Target, a ubiquitin-like domain-containing protein from Nepetoideae: MEGRATTSGKSRLDQPLQHKTVVAIKSQDGDTAYYRVEREKKIGVLLSIYCKGRNIKKSDVTFIHDGVRIQPTKTFIQLGIKDGDEIDAMVHQNGGGYLC

Starting antibody Fv: VH: DVQLQESGPSLVKPSQTLSLTCSVTGDSIENYIQSWIRKFPGNRLEYMGYVLDKKLYYYNPSLKSRISITRDTSKNQYYLDLNSVTTEDTATYYCANGMPPYWGQGTLVTVSA VL: DIVLTQSPATLSVTPGNSVSLSCRASQSVGNRLHWYQQKSHESPRLLIKYSNTRLSGIPSRFSGSGSGTDFTLSINSVETEDFGMYFCQQDYRYPYTFGGGTKLEIK

The two are predicted to dock like this:
């Protein structure tokens, strides 16, 4: 699983039928990270990479796609996650209320 | 295949608590964002809040501390409590699941003396 | 709060003609803009998510475009079942908000 989105002028990345799926993880404050992934892989690896890169404990965050909590053992295919899709990283807060 | 149904009183007096239940069939609510949305007379929609679990939930600041959204996964239900209602809370209340692509049929709640 | 302004408030169209509905956000919402349809006496249904992604089962005559602050829902060749209310909604920032709606009605 690739960690961060890669942008380059290389011909492999310019081949629309052969390029890997790009997925974004967006936090509540708008910070967005982009990742190139293989769709048959389990998403939990990506989620762990995201947490490690931001020094976030997995227990302090819930990952949401299209309003549904992501189960880390599922593949991107099983979750229906497509090229260009966003995942919400929802950092927990005590007592609820307004999140930003 | 997912079905949501609101139930509760259609008439509530001012200062009382409005309590609604959303019953869900066709899938478990365990992993869905569970929302309440209301539509006022004149077609204005307001997103009231959501619950996923005890760690992740949200209430619209316009409702301040009057609102509580809870769930019971063993019954596949979730609930809205809105305290201290006024006539301005008269609206059609919808429960909704996911982003939400799945909405209940809506229930009109009238607040009047 | 992010205000979503929909225009026009009412759009009269003869079936078979095409229309565009506008939603303008008071500040950028990226692509976190979604379109709902609500027909008389029905619950809303989600048509377009993330500005331009049509949900399964939604007819191809519906399409969405835009990003940031300026968004459009297009309906090619309006059919009689398309009349009703259309709302945009943002989930970029709390509080999540809806636009005031566009009523699509028969001319």
């Amino acid at each position: 699983m690739e960690g961060r989105a890669t942008t380059s002028g290389k011909s492999r990345l310019d081949q629309p039928l052969q390029h890997k799926t790009v997925v974004a993880i967006k936090s509540q404050d708008g910070d967005t990270a982009y990742y190139r992934v293989e769709r048959e892989k389990k998403i939990g690896v990506l989620l762990s990479i995201y947490c490690k890169g931001r020094n976030i404990k997995k227990s302090d965050v819930t990952f949401i796609h299209d309003g549904v909590r992501i189960q880390p053992t599922k593949t991107f295919i099983q979750l229906g996650i497509k090229d260009g899709d966003e995942i919400d990283a929802m950092v927990h807060q005590n007592g609820g209320g307004y999140l930003c | 295949d997912v079905q949501l149904q609101e139930s509760g009183p259609s008439l509530v007096k001012p200062s009382q608590t409005l309590s609604l239940t959303c019953s869900v069939t066709g899938d478990s609510i365990e992993n869905y964002i569970q929302s309440w949305i209301r539509k006022f007379p004149g077609n204005r929609l307001e997103y009231m809040g959501y619950v996923l679990d005890k760690k992740l939930y949200y209430y619209n600041p316009s409702l301040k501390s009057r609102i509580s959204i809870t769930r019971d996964t063993s019954k596949n239900q979730y609930y809205l409590d809105l305290n201290s209602v006024t006539t301005e809370d008269t609206a059609t209340y919808y429960c909704a699941n996911g982003m939400p692509p799945y909405w209940g049929q809506g229930t009109l709640v009238t607040v009047s003396a | 709060d992010i205000v979503l302004t929909q225009s026009p408030a009412t759009l009269s169209v003869t079936p078979g003609n095409s229309v565009s509905l506008s939603c303008r956000a008071s500040q950028s919402v990226g692509n976190r803009l979604h379109w709902y349809q609500q027909k008389s006496h029905e619950s809303p249904r989600l048509l377009i998510k993330y500005s331009n992604t049509r949900l399964s089962g939604i007819p191809s005559r519906f399409s969405g475009s835009g990003s940031g602050t300026d968004f459009t829902l297009s309906i090619n060749s309006v059919e009689t079942e398309d009349f009703g209310m259309y709302f945009c909604q943002q989930d970029y920032r709390y509080p999540y908000t809806f636009g005031g709606g566009t009523k699509l009605e028969i001319k």

The site lay across target strands bearing K26, T62, I64, E86, D88 and M90, and loops including Q28–D29, D66–R69 and H92–Q93. In the starting model, the heavy chain gathered around R69 and covered I64 and M90, while the light chain met K26 and the acidic D66, E86 and D88.

All structures and binding effects here are model predictions, and experiments might show otherwise. Numbering is sequential along each chain. Antibody residues are marked heavy or light, and unmarked residues belong to the target. Each candidate was compared with the parent sequence, the best design up to that point.

## Candidate 1

The light R93L variant's predicted affinity rose above the starting design's. This CDR-L3 arginine had no stable target contact, whereas leucine rested against D29. A compact side chain may have settled more readily at this edge than a long, flexible one. The variant became the parent sequence.

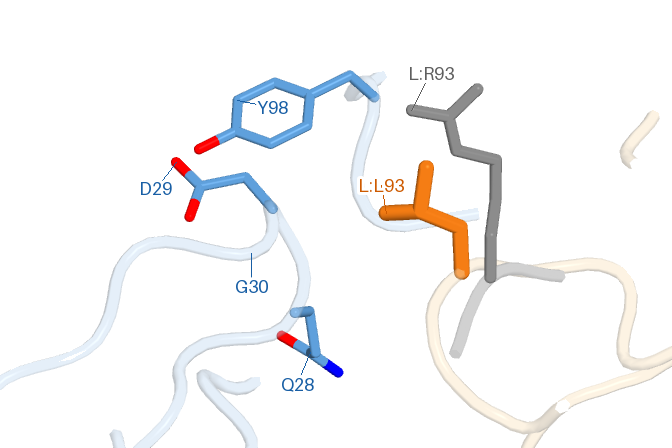
Light R93L near Q28, D29 and G30, with the old side chain gray, the new one orange and target residues blue. Each close-up shows one of several predicted models, with close polar atoms joined by dashes; some don't hold up in repeat predictions, and the text doesn't count them.

## Candidate 2

Once heavy N31D was made, the binder was predicted to grip about as tightly as the parent sequence. The CDR-H1 asparagine had lain against R69 and hydrogen-bonded to it through both backbone and side chain. Aspartate kept the packing and backbone bond, formed a salt bridge with R69 and hydrogen-bonded to Q71. The cost of stripping water from a charge may have offset these gains. It was not retained.

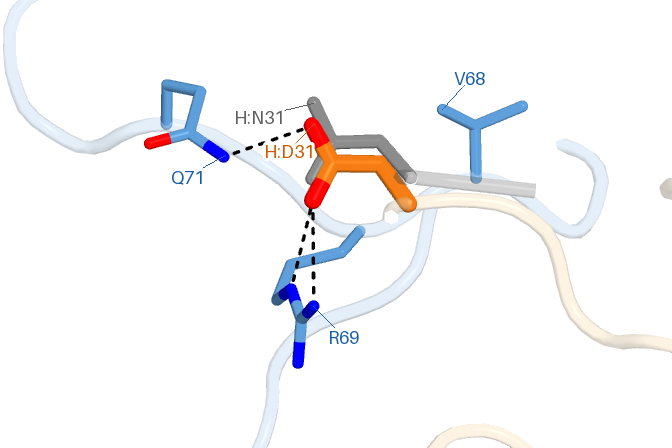
Heavy N31D beside V68, R69 and Q71.

## Candidate 3

The combination of heavy N31S/L52M/K55Q and light K49W badly hurt predicted binding. Serine kept only the backbone bond to R69, tryptophan gave up light K49's salt bridge to D66, and heavy I33 lost its hold on G67. Methionine added contacts with T62 and I64, and glutamine a backbone bond to Q93. The lost polar pairings probably mattered more, though no single substitution could be blamed.

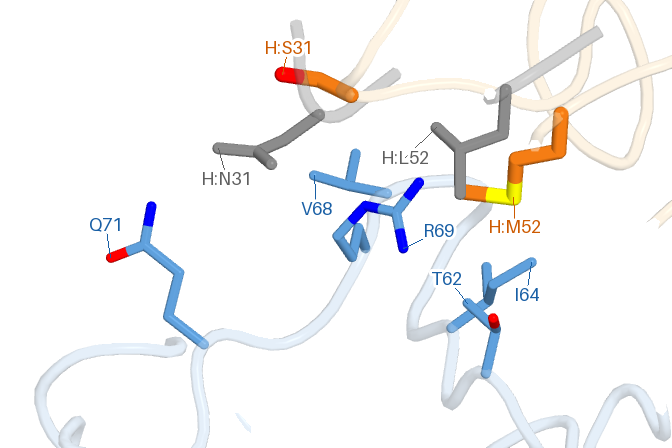
Heavy N31S/L52M with T62, I64, R69 and Q71.

## Candidate 4

The light Y94L variant's computed affinity stayed level with the parent sequence's. In the parent, this CDR-L3 tyrosine only grazed Q28 and M90, and leucine just brushed Q28. There was apparently little to lose, and the parent stood.

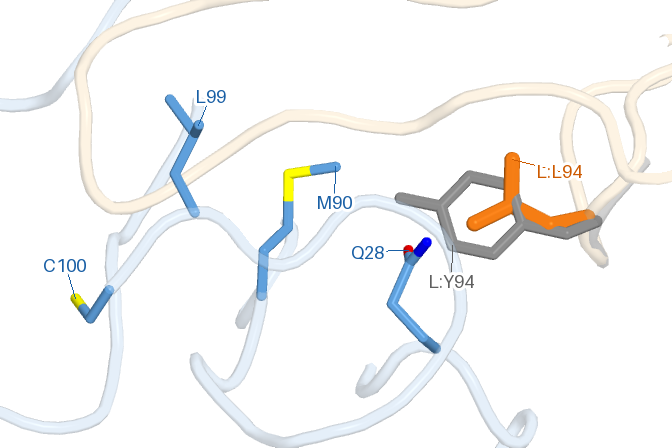
Light Y94L near Q28 and M90.

## Candidate 5

With heavy N31D/I33L/M99I and light Y94K, the modelled grip was about as tight as the parent sequence's. Aspartate again paired with R69, and leucine preserved heavy I33's contacts with I64 and G67 while reaching M90. Isoleucine loosened the packing on D66, and lysine merely skimmed Q28. The main contacts survived, which may explain the tolerance. None of the substitutions was kept.

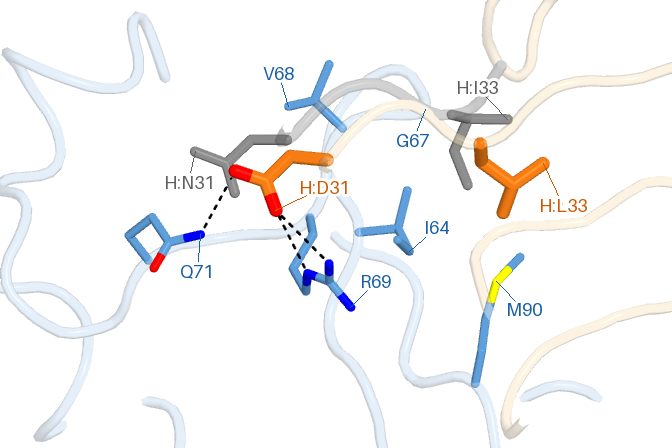
Heavy N31D/I33L with I64, G67, R69, Q71 and M90.

## Candidate 6

The heavy L52P substitution was predicted to harm binding severely. The CDR-H2 leucine had lain against R69, but proline touched M90 instead. Heavy N31 also lost its side-chain bond and packing with R69. Leucine probably helped position the arginine, and proline's rigid backbone may also have distorted the loop.

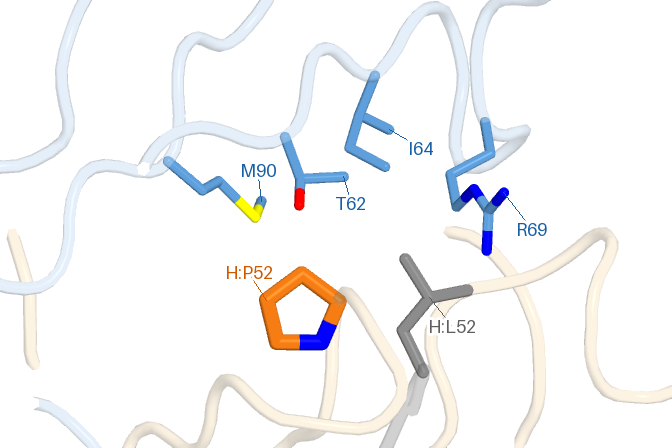
Heavy L52P among T62, I64, R69 and M90.

## Candidate 7

The heavy N31W/I33Q/D53E/K55N variant's predicted affinity sank far below the parent sequence's. Tryptophan lay against R69 and Q71 without asparagine's side-chain hydrogen bond, and polar glutamine gave up the hydrophobic contact with I64. Glutamate kept the R69 salt bridge and bonded to T62, while the new asparagine traded H92 packing for a backbone bond to Q93. The CDR-H1 losses were plausible causes, but were not isolated.

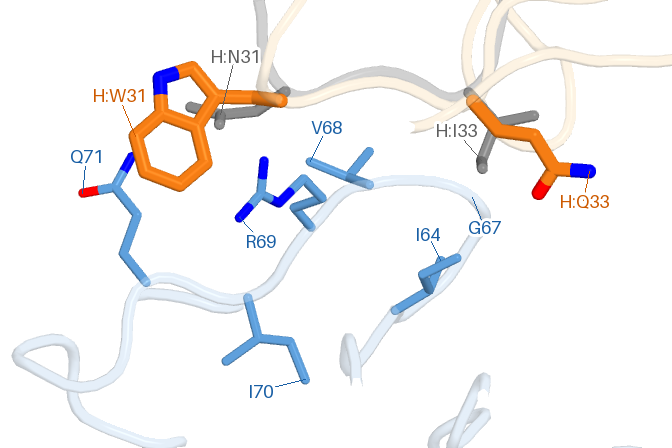
Heavy N31W/I33Q with I64, G67, R69 and Q71.

## Candidate 8

Once light Y94M was made, the expected grip matched the parent sequence's. Methionine sat more fully against Q28 than tyrosine had, while light Y50 lost its hydrogen bond to D66. The exchange brought no net gain, and the parent was unchanged.

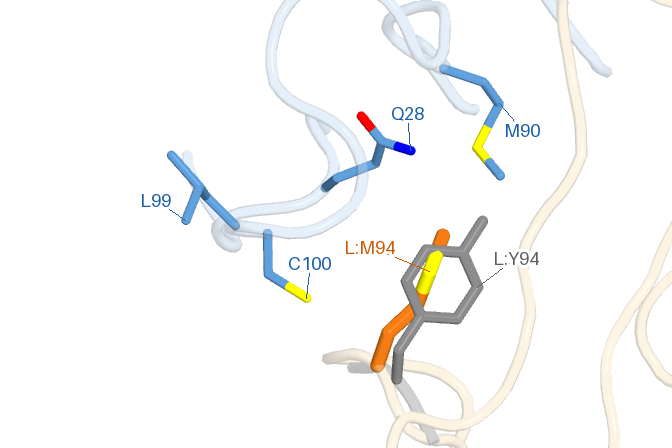
Light Y94M near Q28 and M90.

## Candidate 9

Heavy L56I with light Y50H/L93R/Y94P was neutral for predicted binding. Isoleucine kept the CDR-H2 leucine's contacts with T62 and M90 and added H92, and histidine preserved the hydrogen bond to D66. The restored arginine scarcely reached D29, and proline made no lasting contact. Gains elsewhere, including heavy-chain backbone bonds to Q93, may have balanced the loss of light L93. The set was not adopted.

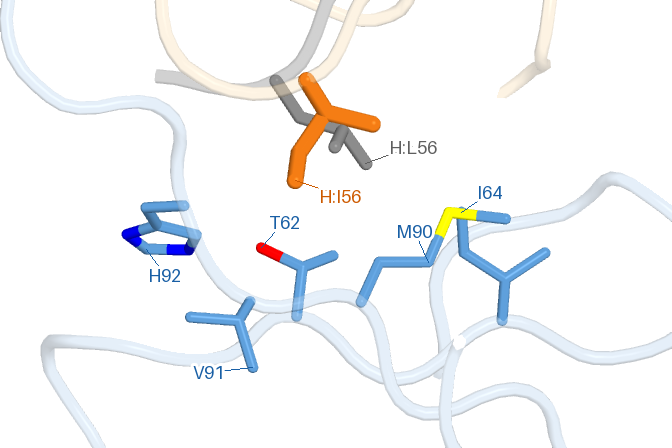
Heavy L56I with T62, M90 and H92.

## Candidate 10

The heavy N31T variant's modelled affinity fell far below the parent sequence's. Threonine kept the backbone bond to R69 but lost the side-chain bond and packing, and heavy I33 no longer packed against G67. Since aspartate had been tolerated, the position seemed to need asparagine's reach and shape, with an oxygen placed to meet the arginine.

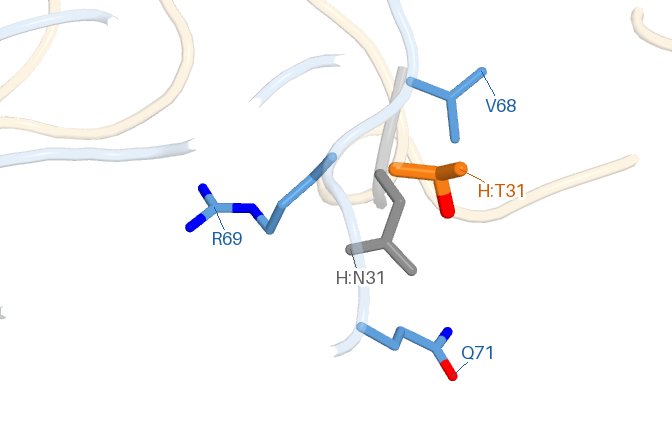
Heavy N31T beside V68, R69 and Q71.

## Candidate 11

With heavy M99I, the binder was predicted to hold on about as tightly as the parent sequence. The CDR-H3 methionine had rested on D66, whereas isoleucine only brushed D66, G67 and M90. That packing appeared dispensable, although a new hydrogen bond from light Y94 to Q28 may have compensated. Methionine stayed.

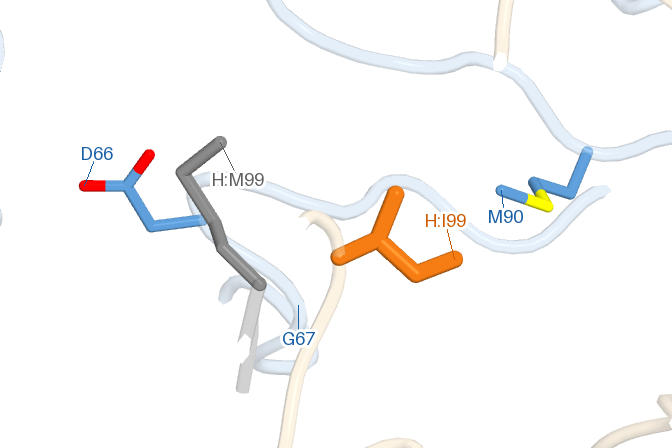
Heavy M99I near D66, G67 and M90.

## Candidate 12

The heavy L56W substitution hurt computed binding. Tryptophan kept leucine's contacts with T62 and M90 and spread onto D60, V61, V91 and H92. The wider contact did not explain the decline, though the bulky ring may have fitted less comfortably than leucine or isoleucine.

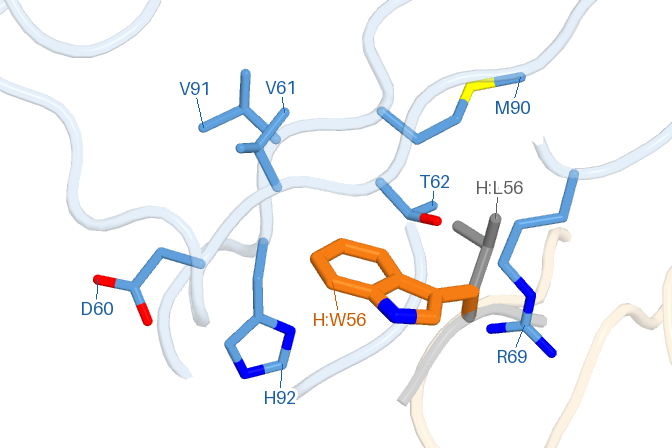
Heavy L56W with D60, V61, T62, M90, V91 and H92.

## Candidate 13

For heavy L52I/L56E/Y58N with light Y94F, predicted affinity dropped far below the parent sequence's. Isoleucine left R69 for T62, I64 and M90, and heavy E30 and N31 each lost a hydrogen bond to R69. Charged glutamate abandoned T62 and M90 for H92. The new asparagine made only glancing contacts, and phenylalanine formed a backbone bond with Q28. The disruption around R69 resembled that seen with heavy L52P, but the lost hydrophobic cover could also have contributed.

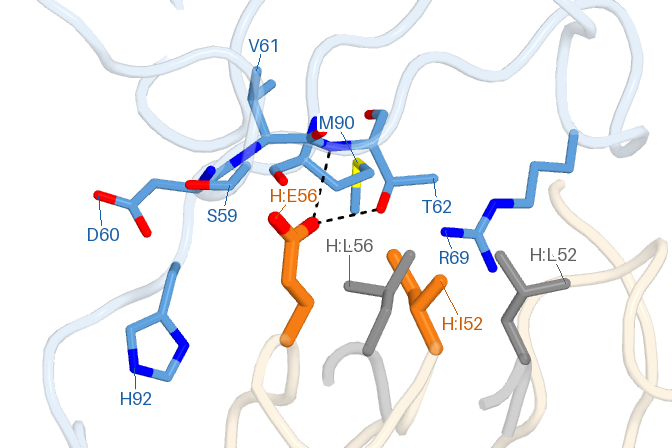
Heavy L52I/L56E with T62, R69, M90 and H92.

## Candidate 14

Once light Y92L was made, the modelled grip was looser than the parent sequence's. The CDR-L3 tyrosine had lain against K26 and G30, with a backbone hydrogen bond to K26. Leucine lost all of this and only grazed Q28. A flat aromatic ring probably suited the lysine's long side chain and the open surface over glycine better.

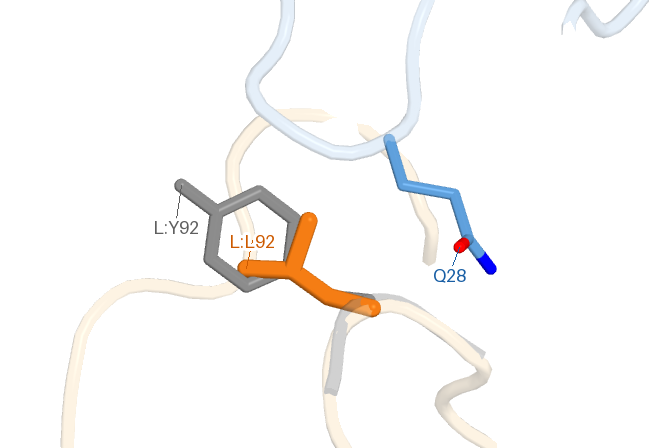
Light Y92L near Q28, with the old binder laid onto the new pose.

## Candidate 15

The heavy D53Q substitution weakened predicted binding. The CDR-H2 aspartate's salt bridge with R69 became a neutral hydrogen bond. Negative charge seemed valuable here, perhaps partly because heavy R71 placed another positive charge close to R69.

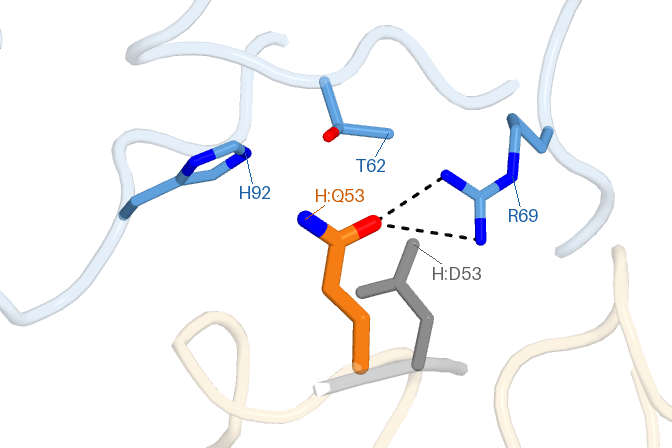
Heavy D53Q with T62, R69 and H92.

## Candidate 16

For heavy N31D/Y32V with light D91N/Y92F, predicted affinity rose above the parent sequence's. Aspartate again engaged R69 and Q71, and phenylalanine kept the tyrosine's contacts with K26 and G30, suggesting that the hydroxyl was unnecessary. Valine largely withdrew from V68, and asparagine, like the aspartate it replaced, only skimmed K26. Elsewhere, heavy K55 and Y57 gained contacts with Q93, while light Y50 lost its bond to D66. Heavy N31D alone had been neutral, so the gain could not be assigned to one substitution. The whole set was carried forward.

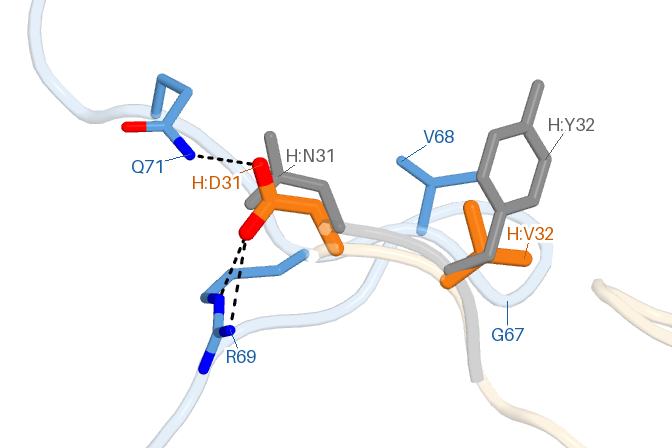
Heavy N31D/Y32V with G67, V68, R69 and Q71.

## Final design

The best design overall was candidate 16, carrying heavy N31D/Y32V and light D91N/Y92F/R93L. It was predicted to bind better than the starting antibody, with a confidently modelled interface.

Final sequence: VH: DVQLQESGPSLVKPSQTLSLTCSVTGDSIEDVIQSWIRKFPGNRLEYMGYVLDKKLYYYNPSLKSRISITRDTSKNQYYLDLNSVTTEDTATYYCANGMPPYWGQGTLVTVSA VL: DIVLTQSPATLSVTPGNSVSLSCRASQSVGNRLHWYQQKSHESPRLLIKYSNTRLSGIPSRFSGSGSGTDFTLSINSVETEDFGMYFCQQNFLYPYTFGGGTKLEIK

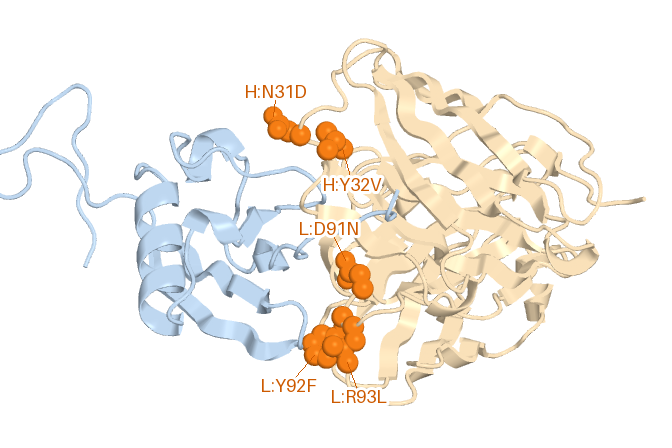
The final complex, with the target pale blue, the binder pale orange and side chains that differ from the start as orange spheres.

## What the predictions favored

Above all, the predictions favored a close fit around R69: asparagine or aspartate at heavy 31, leucine at heavy 52 and an acidic side chain at heavy 53. Beside these, they favored leucine or isoleucine at heavy 33 and 56 to cover I64, T62 and M90. On the light chain, they favored an aromatic ring at 92 against K26 and G30, and leucine at 93 by D29. Light R32 and K49 formed salt bridges with the acidic E86, D88 and D66 in the final model, though neither was tested alone. Light 94 tolerated varied side chains, and heavy 99 accepted isoleucine.

The substitutions to avoid, by these predictions, were threonine at heavy 31, proline at heavy 52, glutamine at heavy 53, tryptophan at heavy 56 and leucine at light 92. Added contact elsewhere did not rescue the candidates that loosened the hold on R69.